Let's begin with the surface that the binder covered. Our target was a STAS domain-containing protein from Actinomycetota, and the site consisted of an exposed strand, a neighboring helix and the loop following that helix. The binder was a nanobody. All structures and effects on binding were computational estimates, and none was tested by experiment.

Here is the target: MAEKAAERPRRVDVGFAGGQTLTMRLTEDAFSGLRDALASDRSNRWHEVESEEDVVTIDLSQVIYVRRDQGEQRVGFHGA

And here is the starting nanobody: EVQLVESGGGLVQPGGSLRLSCAASGFTVSDSFMAWYRQAPGKGRELVAGIYSDGSTKYADSVKGRFTISRDNAKNTLYLQMNSLRPEDTAVYYCAAFVLVDPDTEFLRWYWGQGTLVTVSS

Computed backbone of the complex, before any changes:
Amino acid sequence: MAEKAAERPRRVDVGFAGGQTLTMRLTEDAFSGLRDALASDRSNRWHEVESEEDVVTIDLSQVIYVRRDQGEQRVGFHGA
Amino acid sequence: EVQLVESGGGLVQPGGSLRLSCAASGFTVSDSFMAWYRQAPGKGRELVAGIYSDGSTKYADSVKGRFTISRDNAKNTLYLQMNSLRPEDTAVYYCAAFVLVDPDTEFLRWYWGQGTLVTVSS
């Protein structure tokens, strides 16, 4: 079931203006909440995100992108 | 590549109307949250109007009843109809989109156009 895959927190990268990044582990619900807030509420700056370890408050006006890794896509990749 | 190109700005008298256009390429306008922002000299950029993928809209209080956001999916273009313009509407207007760049990684990114100047004076 898709629900079982969404139970485990996944790595999410958040990129900010100025080049800073924040990496968190977020459940499906937490990621969906962040994604929806970014799509609808840049005029409301502050958004709480519950990560696996803590609650982080993000200034949405500074966010350029979000990305969630869905697992390694590097079959045949050899790390340096 | 994603591009947003605004047009339709200009000089207009108070009480007048303008229609801004934003031609989008590299994504489908109906798939993304899209918005118009504006920035007056010496001020921060503020939301004017947004349209969600499902077609629902939102507006800044200062423009409600005067401005209408819309899109034309066949032309892949976003519009802002601005009526009853006031001097305080003078600003550079920006088209913006929150685009799903890569569905495999759920990579979502904001893109911005270059802006189009609207001057309401007299």
């Amino acid at each position: 079931m898709a629900e079982k895959a969404a139970e485990r927190p996944r790595r999410v990268d958040v990129g900010f203006a100025g080049g800073q990044t924040l990496t968190m582990r977020l459940t499906e619900d937490a990621f969906s909440g962040l994604r929806d807030a970014l799509a609808s509420d840049r005029s409301n700056r502050w958004h709480e995100v519950e990560s696996e370890e803590d609650v982080v408050t993000i200034d949405l006006s500074q966010v350029i992108y979000v990305r969630r890794d869905q697992g390694e896509q590097r079959v045949g990749f050899h790390g340096a | 590549e994603v591009q947003l190109v605004e047009s339709g700005g200009g000089l207009v008298q108070p009480g007048g109307s303008l229609r801004l256009s934003c031609a989008a390429s590299g994504f489908t306008v109906s798939d993304s949250f899209m918005a118009w922002y504006r920035q007056a000299p010496g001020k921060g950029r503020e939301l004017v109007a947004g349209i969600y993928s499902d077609g629902s809209t939102k507006y800044a209080d200062s423009v409600k009843g005067r401005f209408t956001i819309s899109r034309d999916n066949a032309k892949n273009t976003l519009y802002l109809q601005m009526n009853s313009l006031r001097p305080e509407d003078t600003a550079v207007y920006y088209c913006a989109a929150f685009v799903l760049v890569d569905p495999d990684t759920e990579f979502l990114r904001w893109y911005w156009g270059q802006g189009t100047l609207v001057t309401v004076s007299s």

I'll number residues sequentially along each chain, without an antibody numbering scheme. The nanobody's CDR3 loop lay along the strand, with its T105, L108 and W110 making backbone hydrogen bonds to target R68, V66 and I64, respectively. Binder F33 and F98 rested against the helix. Each mutant was built on, and compared with, the best design so far, which I'll call the working design.

## Mutant 1

On this prediction, E106→D + R109→V made binding stronger. The shorter acid at binder position 106 kept its contact with target F31 and its salt bridge to R68. Valine at 109 still touched target Y65 but no longer I64, while binder W110 gained a hydrogen bond to the backbone of target L38. Removing a positive charge near an arginine-rich surface may have helped, though neither mutation was tested alone. Both went into the working design.

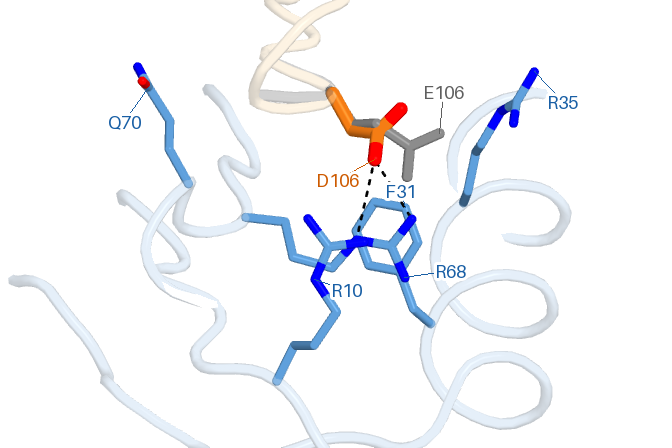
E106→D is shown with target R10, F31, R35, R68 and Q70, the old side chain in gray, the new in orange and target residues in blue. Throughout, dashed lines are the polar contacts of just the one model drawn; the text counts only contacts that most of the models share.

## Mutant 2

For F107→L, predicted binding was lower. Phenylalanine had lain against target Y65 and R67, and leucine touched the same pair. A flat aromatic ring probably suited the tyrosine ring and arginine's guanidinium group better than a branched chain did, and F107 stayed.

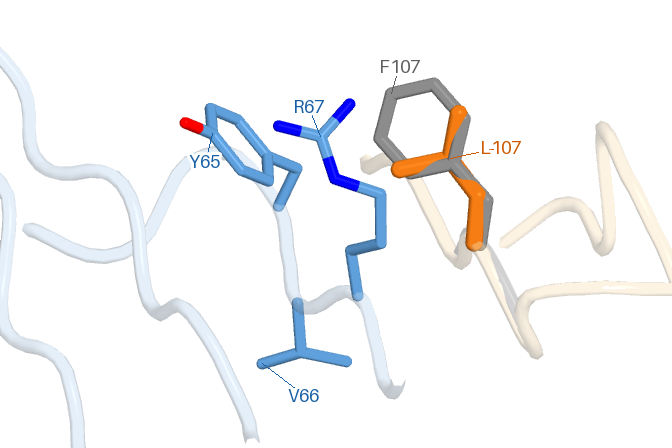
F107→L is shown beside target Y65, V66 and R67.

## Mutant 3

Next came the binder carrying L108→R + W110→L, which fell far below the working design in predicted binding. L108 had touched target R35 and V66, and W110 had touched L38 and R42. The mutant could not be placed reliably. Charge repulsion from R35 and loss of the large indole ring were both plausible causes.

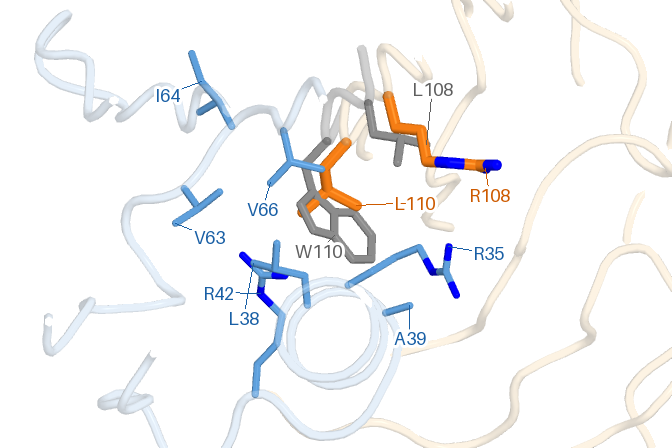
L108→R + W110→L appears with target R35, L38, A39, R42, V63, I64 and V66.

## Mutant 4

As modeled, D106→G + F107→L made binding much weaker, and no dependable binding arrangement emerged. Leucine alone had cost less, so glycine apparently added to the damage, perhaps by removing the salt bridge to target R68 and loosening the loop.

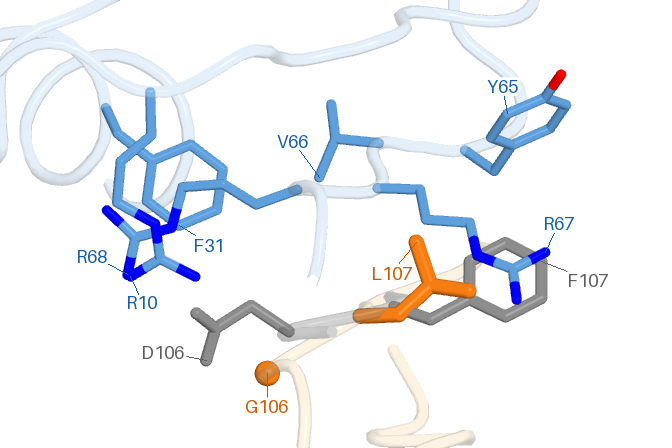
D106→G + F107→L is laid onto the earlier design's pose, near target F31, Y65, R67 and R68.

## Mutant 5

With F98→P + T105→V, computed binding dropped sharply. Proline kept contact with target A39 but lost L38. Valine still touched target Q70 but lost R67 and the backbone hydrogen bond to R68. Since valine can make that same backbone bond, its loss suggested a shifted loop, which either mutation could have caused.

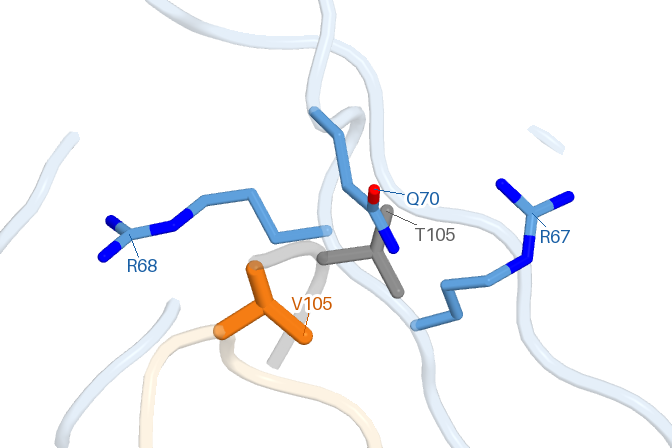
T105→V is shown with target R67, R68 and Q70.

## Mutant 6

The binder carrying F107→I + L108→S was predicted to bind far less well than the working design. The original pair had covered target Y65, R67, R35 and V66, whereas the mutant's position was uncertain. Giving up both an aromatic ring and a hydrophobic neighbor probably left too little packing along the strand.

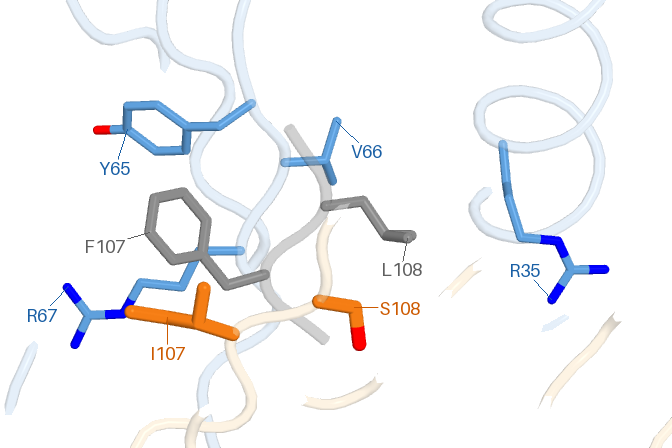
F107→I + L108→S appears beside target R35, Y65, V66 and R67.

## Mutant 7

By this estimate, F107→D weakened binding greatly. There was no trustworthy complex from which to read new contacts. You might expect an acid to suit target R67, but the result suggested that this position needed broad packing against Y65 and R67, which a small, charged side chain could not supply.

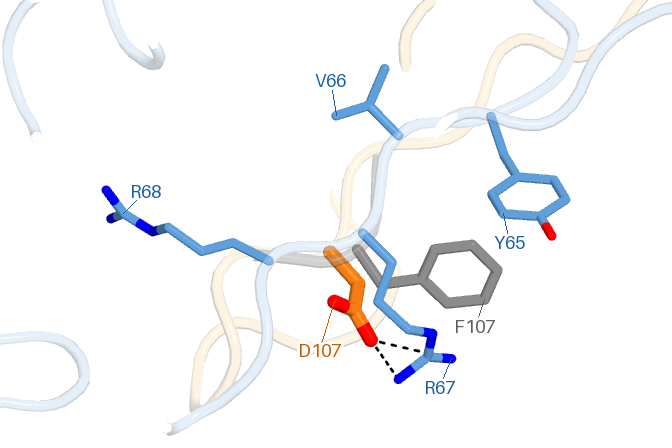
F107→D is shown against target Y65, V66, R67 and R68.

## Mutant 8

For F33→V + W110→V, expected binding was much lower. Binder F33, in CDR1, had touched target A39, while W110 had reached L38 and R42. Shrinking both probably stripped packing from around the helix, but the mutant's placement was unresolved and the two effects could not be separated.

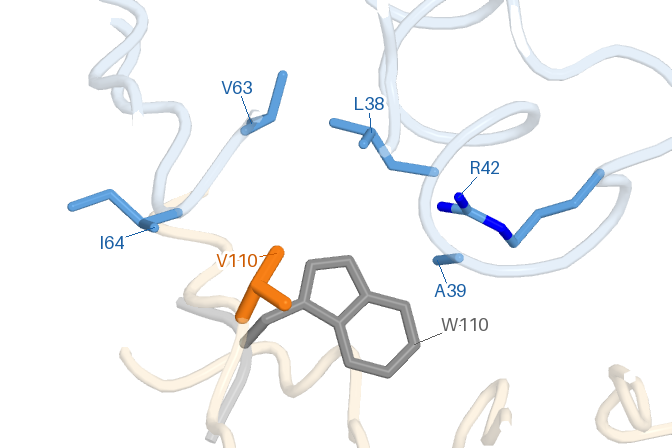
W110→V is shown with target L38, A39, R42, V63 and I64.

## Mutant 9

Then came F107→L + W110→F, which trailed the working design badly in modeled binding and gave no convincing complex. The loss exceeded that of F107→L alone, suggesting that phenylalanine could not stand in for tryptophan here. It is smaller and lacks the indole NH that can donate a hydrogen bond to the backbone of target L38.

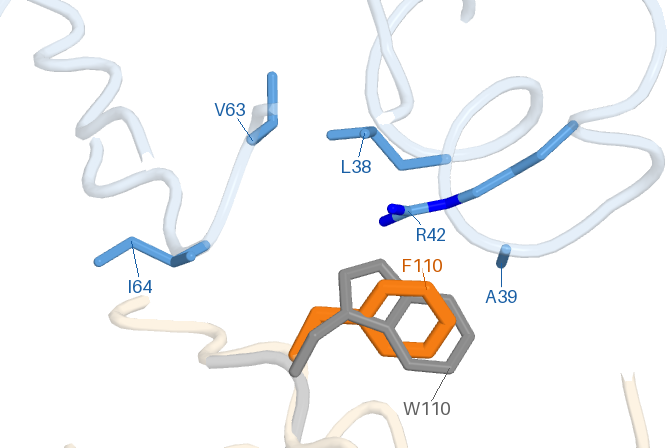
W110→F appears among target L38, A39, R42, V63 and I64.

## Mutant 10

In the prediction, F107→L + V109→I made binding weaker. Position 107 still touched target Y65 and R67, and 109 still touched Y65. The outcome resembled F107→L alone, so the missing ring was the likely cause, with no evident rescue from isoleucine's extra carbon.

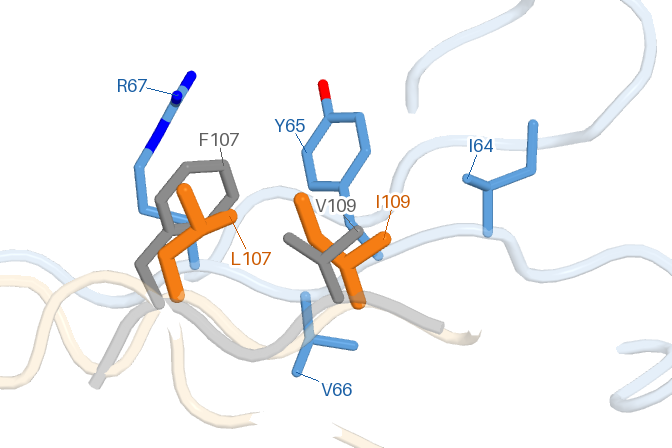
F107→L + V109→I is shown along target I64, Y65, V66 and R67.

## Mutant 11

For D104→W, predicted binding held about steady. This CDR3 aspartate had only grazed target Q70, and the much larger tryptophan did no more. The added bulk apparently found nothing useful to cover, and the working design kept D104.

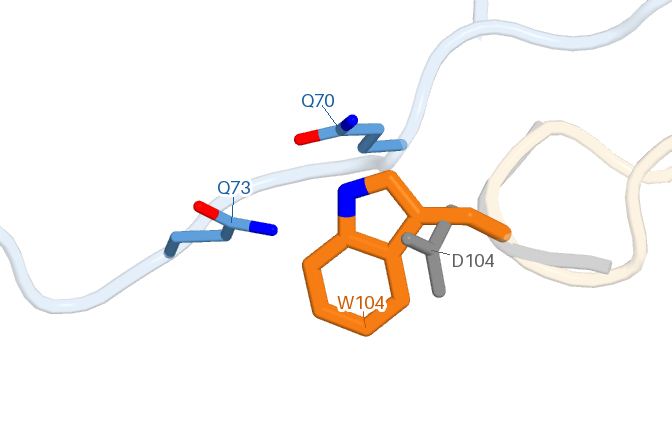
D104→W is shown near target Q70 and Q73.

## Mutant 12

The binder with W110→I underperformed the working design in computed binding. Isoleucine preserved the backbone hydrogen bond with target I64 and still touched L38, but lost the R42 contact and the hydrogen bond to L38's backbone. Tryptophan therefore seemed to offer reach and a hydrogen bond donor that hydrophobicity alone could not replace.

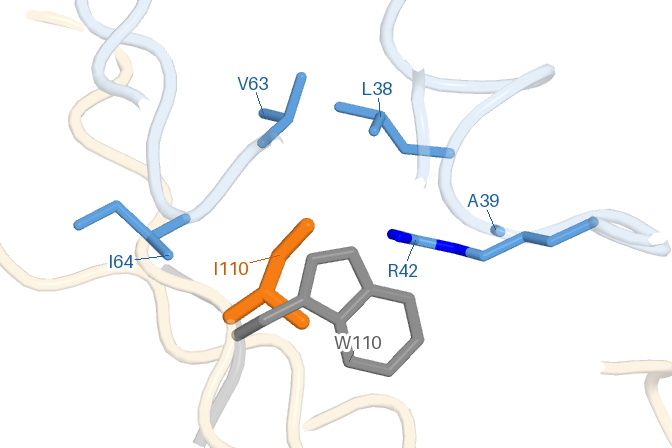
W110→I appears with target L38, A39, R42, V63 and I64.

## Mutant 13

As calculated, D104→S made binding essentially no different. Serine brushed target Q70 just as aspartate had, suggesting that the negative charge at this edge of the interface contributed little.

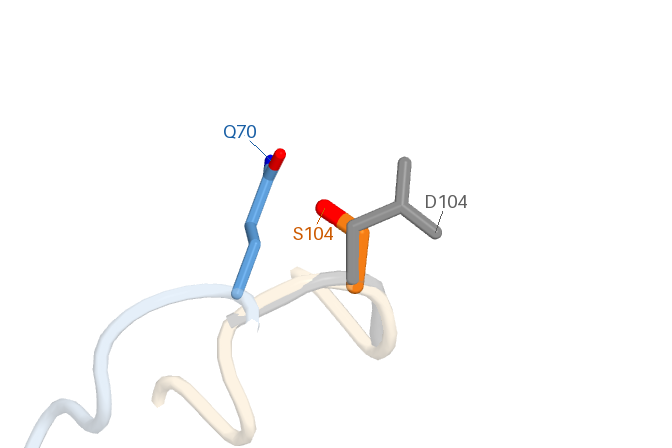
D104→S is shown beside target Q70.

## Mutant 14

For L108→Y, predicted binding was higher. Tyrosine retained leucine's contacts with target R35 and V66, including the backbone hydrogen bond to V66, and also reached F31. Its longer, aromatic side chain probably filled the space between helix and strand more fully. Y108 joined the working design.

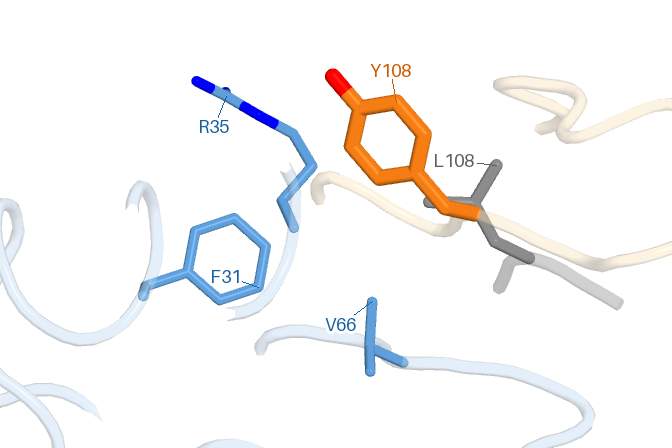
L108→Y is shown with target F31, R35 and V66.

## Mutant 15

The binder carrying D106→F fell short of the working design in modeled binding. Phenylalanine still touched target F31 and R68, but the salt bridge to R68 was gone. A new one between binder K58 and target D41 apparently did not compensate. This argued for an acid at 106, and D106 stayed.

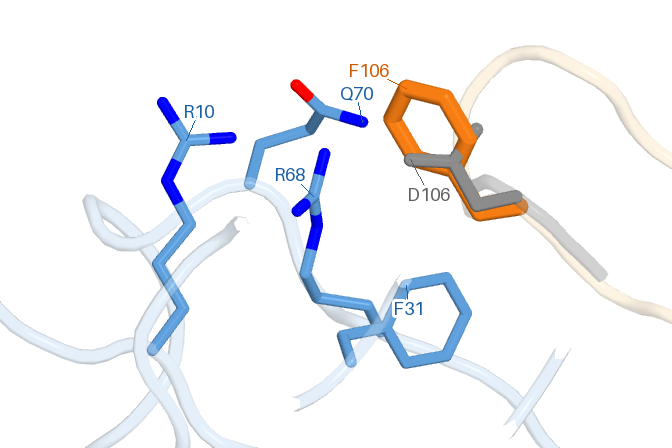
D106→F appears beside target R10, F31, R68 and Q70.

## Mutant 16

On this prediction, D104→L left binding about the same. Leucine, like aspartate, made only glancing contact with target Q70, so its hydrophobic surface probably had little to bury against. The mutation was not kept.

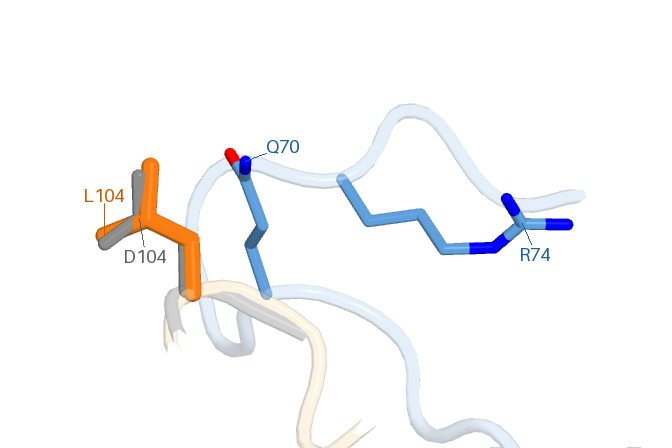
D104→L is shown near target Q70 and R74.

## What the predictions favored

The best design overall carried E106→D + L108→Y + R109→V. It was predicted to bind far better than the starting nanobody, with moderate confidence in its modeled interface.

Here is its sequence: EVQLVESGGGLVQPGGSLRLSCAASGFTVSDSFMAWYRQAPGKGRELVAGIYSDGSTKYADSVKGRFTISRDNAKNTLYLQMNSLRPEDTAVYYCAAFVLVDPDTDFYVWYWGQGTLVTVSS

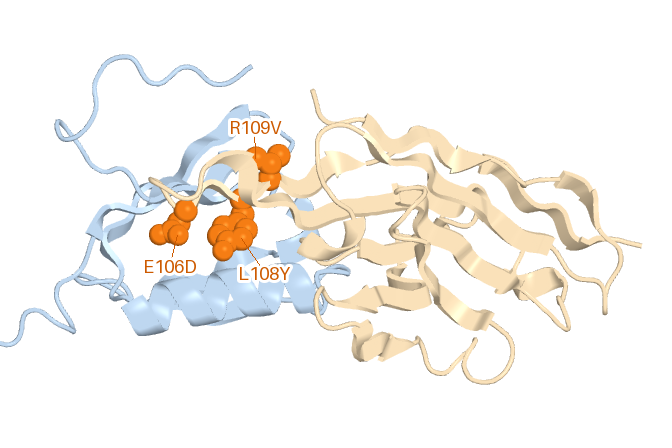
The final complex shows the target in pale blue and the binder in pale orange, with the side chains from E106→D + L108→Y + R109→V as orange spheres.

So what did this target want from a binder? The predictions favored a CDR3 whose backbone paired with target I64, V66 and R68, supported by binder F33 and F98 on the helix. Along that loop, they favored an acid at 106 facing target R68, phenylalanine at 107 against Y65 and R67, tyrosine at 108 reaching F31, and tryptophan at 110 spanning L38 and R42. Valine suited binder position 109, although its own contribution was never isolated, and 104 tolerated every replacement tried.

They argued against removing the acid at 106, trading the ring at 107 for an aliphatic or acidic side chain, and shrinking 110. Arginine or serine at 108, proline at 98 and valine at 33 or 105 also appeared in mutants predicted to bind poorly, but only alongside other mutations, so hold those warnings more loosely.